# Side-chain replacements in a minibinder against a phage ABA sandwich domain

The binder covers a face of a bacterial phage ABA sandwich domain-containing protein, where β-strands expose aromatic, methionine and polar side chains and the bordering loops carry several acidic groups. The 64-residue binder lays its second helix across these strands, with its first helix alongside. All structures and outcomes here come from models, and experiments might show something different.

Target sequence: MPTQLYSMIMRDGSRHFGGLPQTRLWYDIRDHTEKLAGAKLTGFVTDHVTEAWIDFEYRGYKFSINDQYGEYWFFVEDPTCPDEILAQVLAHYSLLLEGERDGQ

Starting binder sequence: MLSREEEKEIKIKELREIFREKQRELYRQLKEVEENGGKISKEEAFILFYEIDQEYKEELEKIL

Structure prediction before any mutation:
């Protein structure tokens, strides 16, 4: 089943809209961004030990992914971004992160 | 003299410890509020940790 969307708003105005299990390393997440048609990787920052931040643009909206507590957490800068677009983003990464967990 | 990469690694290790200490201090403060009868929602706690995480990213970018 698809992951449900969250509506938590950060103080900078961005929306935390989803989380997926951290079954792959940050570098795989970065590379998977380039496989989303119409997406453009705009930032990749990591200390190579504990944290990574992946930024990209998709369908005119800015997205961020970071890792906390064994999950990748997904953010969109503009909280008015339509849910359909948010769901497309989560579905794209779910193919990588949950498909492999299902024994692939 | 240390190499450029070794100097960056030392700075990154120091920065990482500073921000881990900030996270531990925030966690300690949140527990103290709960012990004194206060309430902090999961969303409020997440937002505060998110801000520490964003500060770490910004400082790390200055080194890299």
């Amino acid at each position: 089943m698809p992951t449900q969307l969250y509506s938590m708003i950060m103080r900078d105005g961005s929306r935390h809209f989803g989380g997926l299990p951290q079954t792959r390393l940050w570098y795989d997440i970065r590379d998977h961004t380039e496989k989303l048609a119409g997406a453009k990787l705009t930032g990749f920052v990591t200390d190579h030990v504990t944290e990574a931040w992946i930024d990209f643009e998709y369908r005119g909206y800015k997205f961020s992914i970071n890792d906390q507590y064994g999950e990748y957490w997904f953010f969109v800068e503009d909280p008015t971004c339509p849910d359909e677009i948010l769901a497309q983003v989560l579905a794209h990464y779910s193919l990588l992160l949950e498909g492999e967990r299902d024994g692939q | 003299m240390l190499s450029r990469e070794e100097e960056k690694e030392i700075k990154i290790k120091e920065l990482r410890e500073i921000f881990r200490e900030k996270q531990r201090e925030l966690y300690r403060q949140l527990k103290e509020v709960e012990e004194n009868g206060g309430k902090i929602s999961k969303e409020e706690a997440f937002i505060l940790f998110y801000e520490i995480d964003q500060e770490y990213k910004e400082e790390l970018e200055k080194i890299l």

Each mutant is built on, and compared with, the best design so far. Replacements always refer to the binder.

## 1. Y27Q

Y27Q, in helix 1, is predicted to improve binding and is carried forward. Neither tyrosine nor glutamine makes a steady contact with the target here, and binder Tyr56 loses its packing against target Asp47. The contacts do not explain the gain.

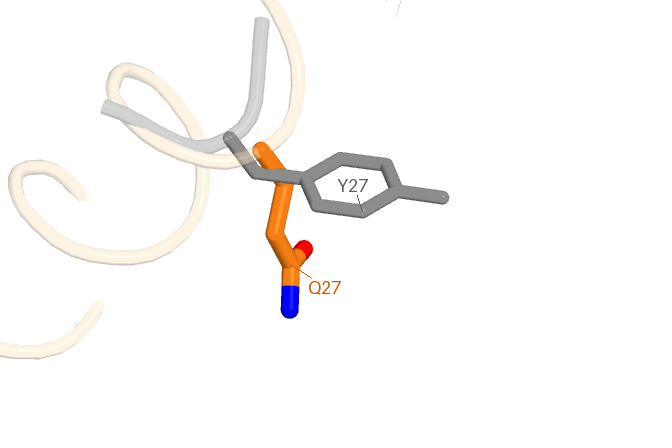
Close-up of Y27Q, with the old side chain gray and the new one orange; target residues, blue in these views, are too distant to appear here. In every panel, a dashed line is a polar contact in that particular model; the discussion ignores those that don't recur across predictions.

## 2. F46K

F46K, in helix 2, is strongly disfavored by the calculation. Binder Phe46 rests on a largely nonpolar patch formed by target Met8, Met10, His16, Trp73 and Phe75, whereas the mutant has no reliably modelled placement. In this sequence, exchanging the broad ring for a flexible, charged chain probably leaves too little to anchor the helix.

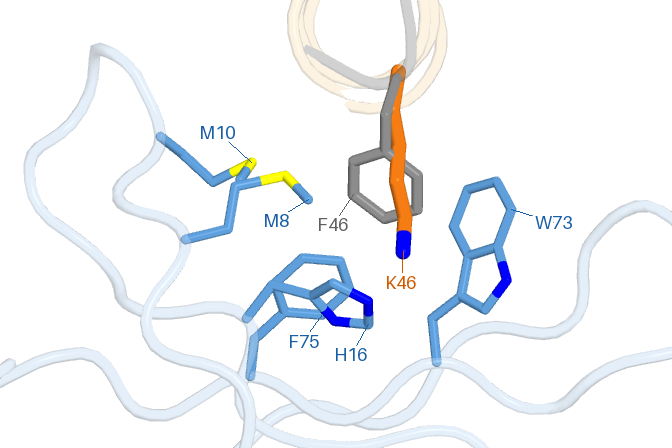
F46K laid onto the earlier design's pose, with target Met8, Met10, His16, Trp73 and Phe75.

## 3. Q23L, F46I, L48Q

Together, Q23L, F46I and L48Q are expected to reduce affinity. Binder Ile46 still meets target Met8, His16 and Trp73, but no longer reaches Met10 or Phe75. Binder position 23 loses its faint contact with target Gln68 and Tyr69, as does position 48 with target Arg11. Thinner coverage of the nonpolar patch may contribute, although the replacements cannot be judged separately.

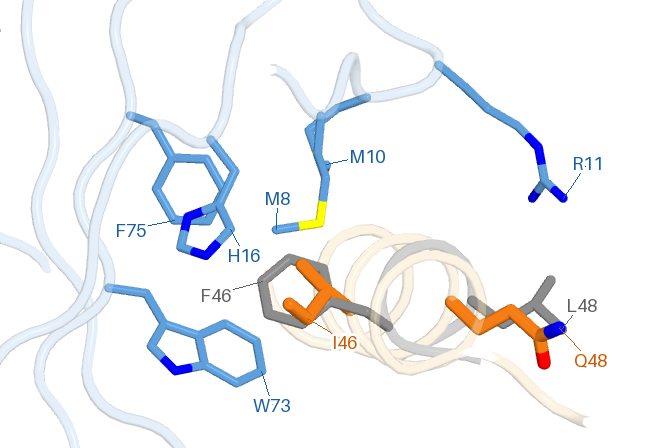
F46I and L48Q, with target Met8, Met10, Arg11, His16, Trp73 and Phe75.

## 4. F46K, E58R

Combining F46K with E58R is expected to hurt considerably, and again the complex cannot be modelled with confidence. Binder Glu58, in helix 2, has no steady target partner beforehand. Reversing its charge does not offset the effect already seen with F46K alone.

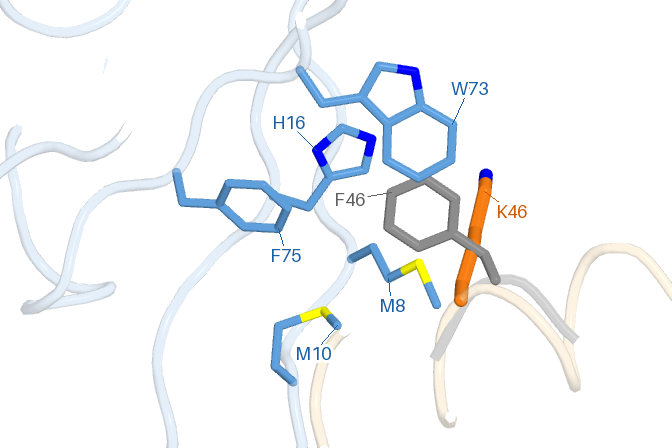
F46K, with target Met8, Met10, His16, Trp73 and Phe75.

## 5. Q23N, D53S

The calculation favors Q23N with D53S, and both are retained. Binder Asp53, in helix 2, hydrogen-bonds to target Gln68 but sits close to the like charge of target Glu51. The small, neutral serine instead hydrogen-bonds to target Glu51, Trp53, Asn66 and Gln68. In helix 1, binder Asn23 forms a hydrogen bond to target Tyr69, which glutamine only grazes. Relief of charge repulsion is a plausible cause, but either replacement may contribute.

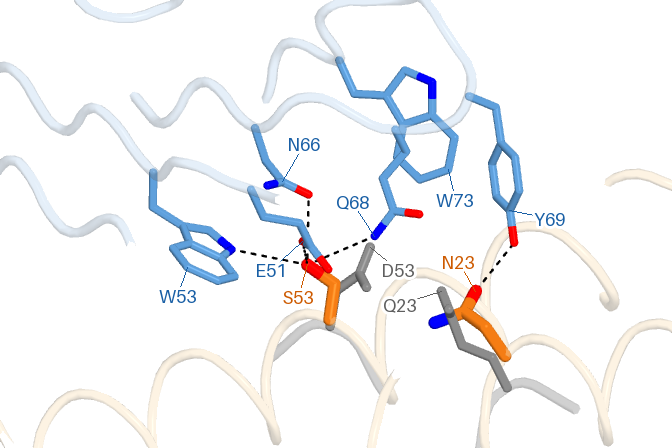
D53S and Q23N, with target Glu51, Trp53, Asn66, Gln68, Tyr69 and Trp73.

## 6. R16K

R16K, in helix 1, is predicted to impair binding. Binder Arg16 forms a salt bridge with target Asp47 and lies against target Val49 and Thr50. Lysine keeps that bridge, adds one to target Glu51 and hydrogen-bonds to Thr50, but loses the packing. Binder Ser53 also gives up its bonds to target Glu51 and Asn66. Arginine's flat guanidinium group may therefore fit this loop better than charge alone would suggest.

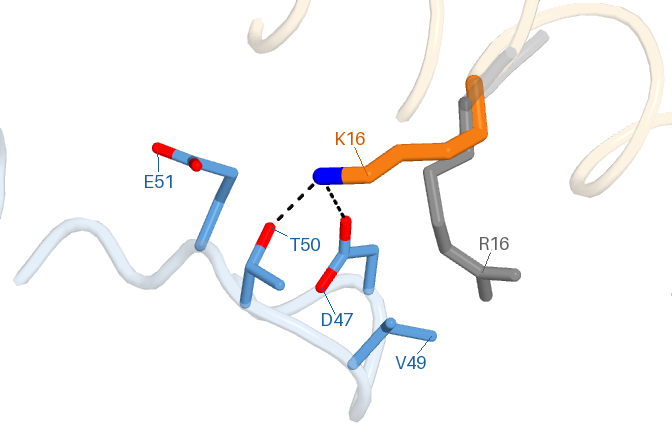
R16K, with target Asp47, Val49, Thr50 and Glu51.

## 7. R20G

R20G, in helix 1, is expected to leave affinity about the same and is not adopted. Binder Arg20 only brushes target Val49 and Thr50, and glycine has no steady contact. The arginine apparently adds little to the interface.

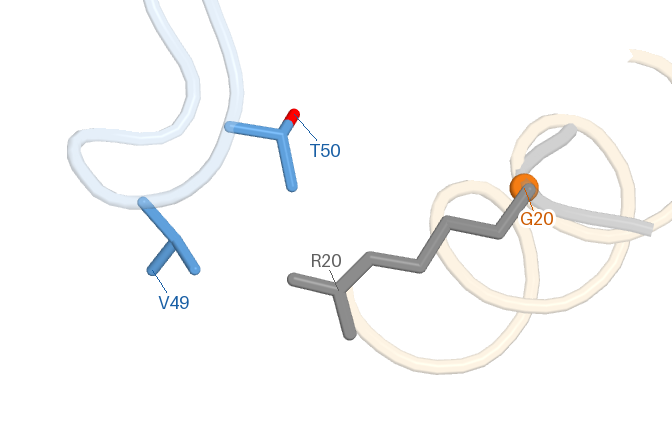
R20G, with target Val49 and Thr50.

## 8. E51S

E51S, in helix 2, is expected to reduce affinity. Binder Glu51 packs against target Arg11 and forms a salt bridge with it, while serine hardly reaches that residue. Both the length and the negative charge of glutamate probably suit this basic spot on the target's loop.

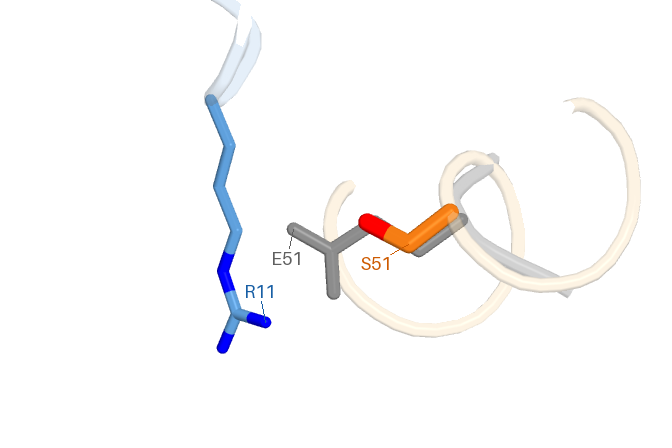
E51S, with target Arg11.

## 9. K57R

K57R, in helix 2, is expected to enhance affinity and joins the best design so far. Like lysine, binder Arg57 packs against target Val45 and Trp53 and forms a salt bridge with target Asp55. Elsewhere, binder Tyr56 gains packing on target Glu51, and binder Ser53 loses its bond to target Trp53. Since position 57 keeps the same partners, the gain may reflect how well a planar cation fits beside an indole ring and a carboxylate.

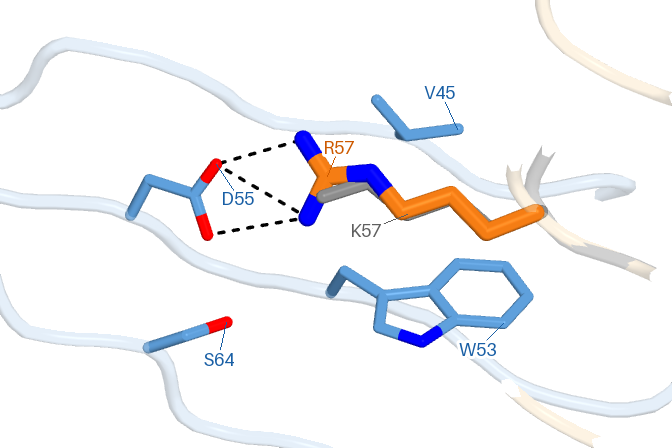
K57R, with target Val45, Trp53, Asp55 and Ser64.

## 10. N23S

The calculation disfavors N23S. Binder Asn23 hydrogen-bonds to target Tyr69, whereas serine makes only marginal contact. Serine is also polar, but is probably too short to engage this tyrosine well.

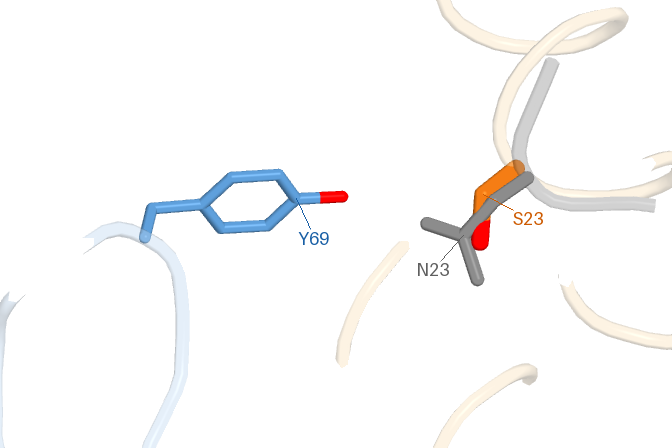
N23S, with target Tyr69.

## 11. L48Y, S53I, E61F

L48Y, S53I and E61F together are predicted to impair binding severely. Binder Ile53 packs against target Trp53 and Gln68, but cannot make serine's hydrogen bonds to target Glu51, Asn66 and Gln68. Binder Tyr48 finds no steady partner, and binder Phe61 only skims target Val45, against which glutamate packs. A branched hydrocarbon among polar groups is a likely liability, though its share of the loss is not isolated.

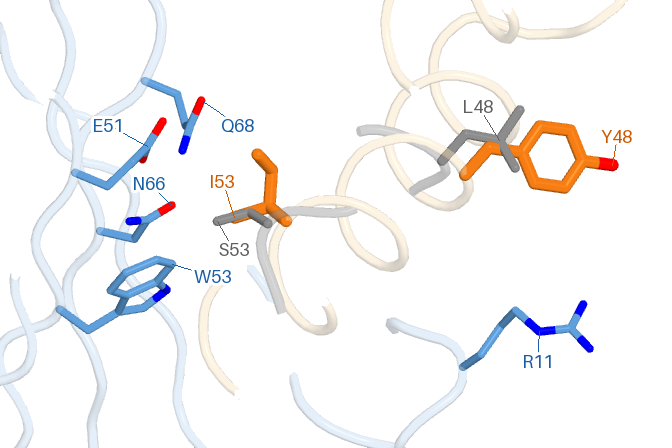
S53I and L48Y, with target Arg11, Glu51, Trp53, Asn66 and Gln68.

## 12. N23D, F49M

With N23D and F49M, predicted binding is essentially unchanged, and neither is kept. Binder Asp23 preserves the hydrogen bond to target Tyr69. In helix 2, binder Met49 retains phenylalanine's packing on that tyrosine and also reaches target Trp73. Both replacements may be tolerated, or their effects may cancel.

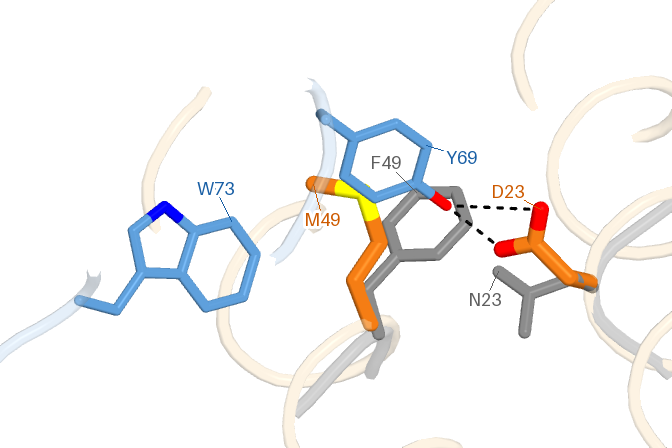
F49M and N23D, with target Tyr69 and Trp73.

## 13. F49L, R57H, L60H

The combination of F49L, R57H and L60H is heavily disfavored by the calculation, which yields no dependable arrangement of the complex. Beforehand, binder Phe49 meets target Tyr69, binder Arg57 engages target Val45, Trp53 and Asp55, and binder Leu60 lies on target Thr46 and Asp47. Histidine is shorter than arginine, usually uncharged, and more polar than leucine, so the end of helix 2 may lose both its salt bridge and its packing.

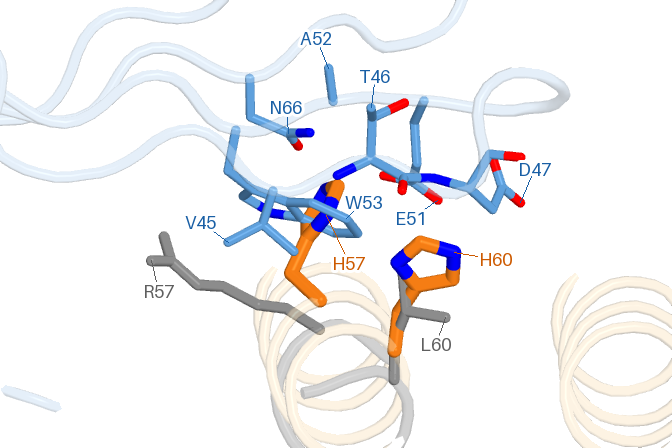
R57H and L60H laid onto the earlier design's pose, with target Val45, Thr46, Asp47 and Trp53 among the residues drawn.

## 14. R20K

R20K is expected neither to help nor to hurt appreciably, and arginine stays. Binder Lys20 just reaches target Thr50, much as arginine grazes target Val49 and Thr50. Together with the glycine mutant, this suggests that positive charge matters little here.

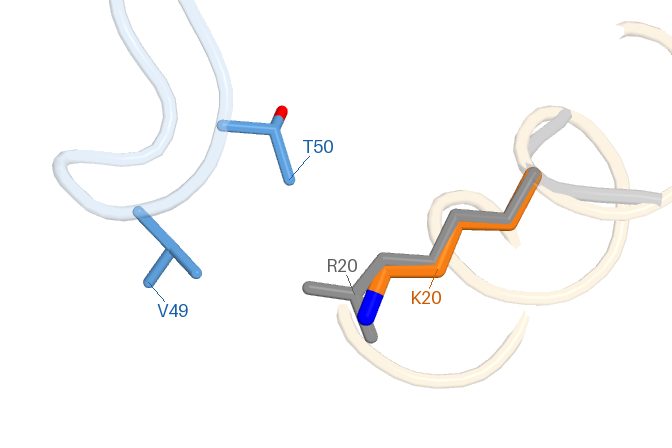
R20K, with target Val49 and Thr50.

## 15. R20L, F46K, F49I

R20L, F46K and F49I together are predicted to improve binding, and all three are carried forward. Binder Leu20 packs against target Thr50, and binder Ile49 extends its contacts from target Tyr69 to Gln68 and Trp73. Binder Lys46 loses the ring's contacts with target Met10 and Phe75, but lies along target Met8, His16 and Trp73 and hydrogen-bonds to His16. Binder Gln27 gains packing on target Tyr69, while binder Asn23 loses its bond there.

The earlier mutants with F46K were strongly disfavored, so its effect depends on the surrounding sequence. New packing at binder positions 20 and 49, or the intervening replacements at 23, 53 and 57, may steady the complex enough to accommodate lysine. This does not show that lysine itself is an advantage.

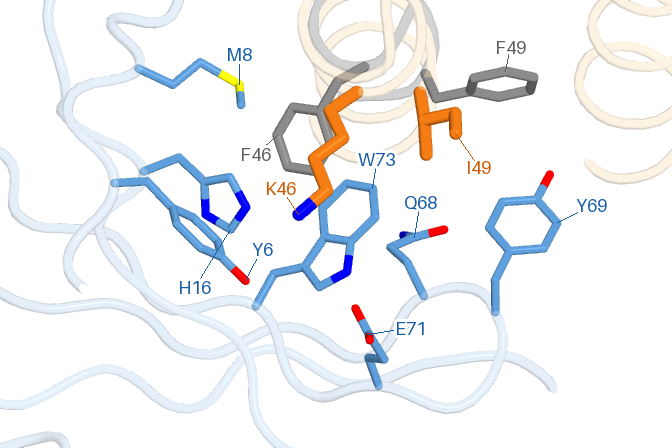
F46K and F49I, with target Tyr6, Met8, His16, Gln68, Tyr69, Glu71 and Trp73.

## 16. L20S, R57M

A large drop in affinity is expected from L20S with R57M, for which the binder's placement is uncertain. Serine offers little to replace the packing of binder Leu20 on target Thr50, and methionine cannot reproduce the salt bridge from binder Arg57 to target Asp55. The earlier tolerance of glycine at position 20 points toward R57M, but that result comes from a different background.

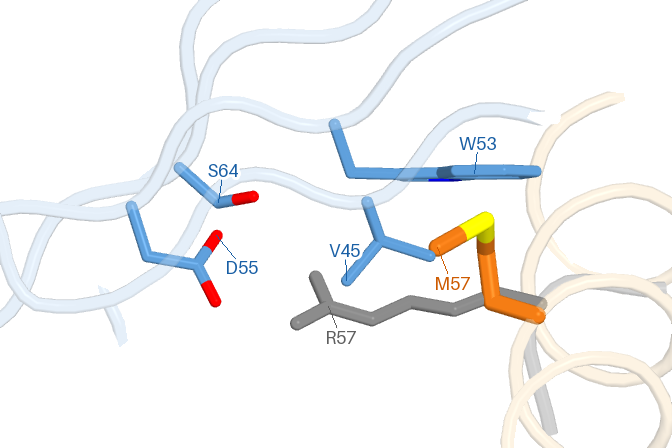
R57M laid onto the earlier design's pose, with target Val45, Trp53, Asp55 and Ser64.

## 17. N23D, Q27R

N23D paired with Q27R is expected to hurt. Binder Asp23 gains a hydrogen bond to target Tyr69, while binder Arg27 keeps glutamine's packing on that ring but loses its hydrogen bond. The exchange seems unfavorable, although neither replacement is tested alone.

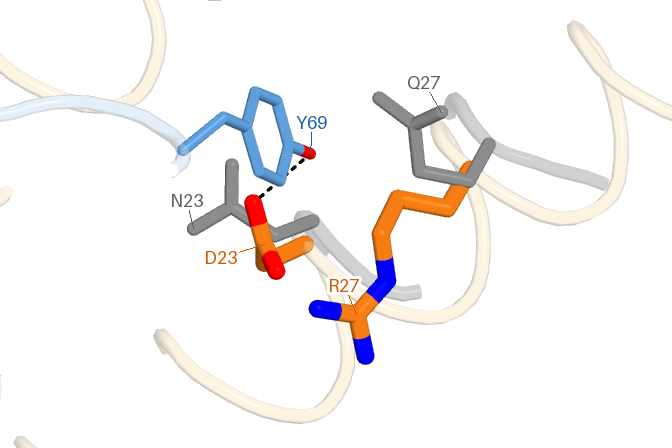
Q27R and N23D, with target Tyr69.

## 18. N23V

N23V is disfavored by the calculation. Binder Asn23 now only grazes target Tyr69, and valine makes no steady contact; binder Leu60 also loses its packing on target Thr46. These small changes explain the result poorly, though a polar side chain may suit this exposed edge better.

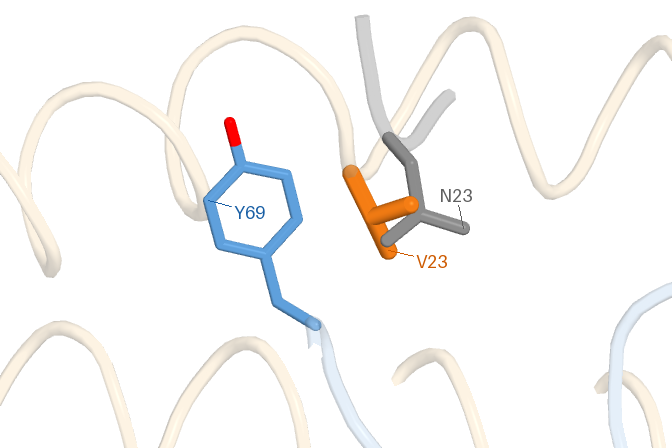
N23V, with target Tyr69.

## Final design

The best design overall is mutant 15, which carries R20L, Q23N, Y27Q, F46K, F49I, D53S and K57R. Its interface is modelled with confidence, and it is predicted to bind far better than the starting design.

Final binder sequence: MLSREEEKEIKIKELREIFLEKNRELQRQLKEVEENGGKISKEEAKILIYEISQEYREELEKIL

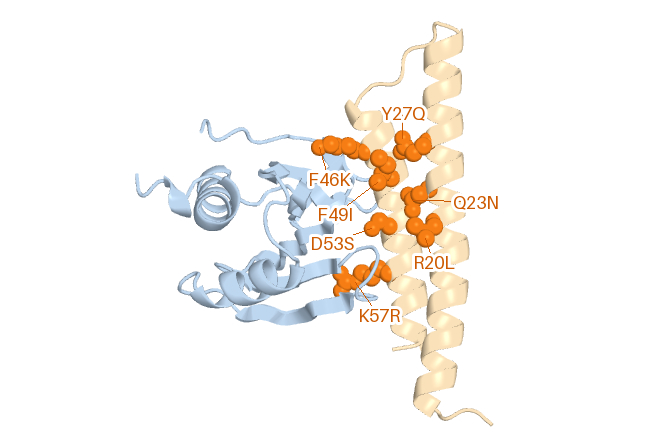
The whole final complex, with the target pale blue, the binder pale orange and side chains that differ from the start as orange spheres.

## What the predictions favor on this target

Along helix 2, the predictions favor nonpolar coverage of the target's methionines and aromatic rings. Binder Ile47 and Tyr50 cover target Met10, with the tyrosine also meeting target Phe75 and hydrogen-bonding to Asp12 and Ser14. Binder Ile49 spans target Gln68, Tyr69 and Trp73. Position 46 needs a side chain that can lie across target Met8, His16 and Trp73: phenylalanine serves, and lysine does so only in the final background.

In the polar center, a small, neutral hydrogen-bonding residue at binder position 53 suits target Glu51, Trp53, Asn66 and Gln68. Around it, the calculation prefers arginine to lysine at binder positions 16 and 57, facing target Asp47 and Asp55 respectively, and glutamate to serine at position 51, facing target Arg11. Binder Tyr56 and Leu60 cover the region around target Asp47, though neither is varied alone. From helix 1, the favored design places Leu20 on target Thr50, and Asn23 and Gln27 beside target Tyr69.

The predictions argue against serine or valine at binder position 23 and against removing the ring at 46 without support elsewhere. On the less direct evidence of combined replacements, they also discourage an acid or a branched hydrocarbon at 53 and the loss of the long cation at 57.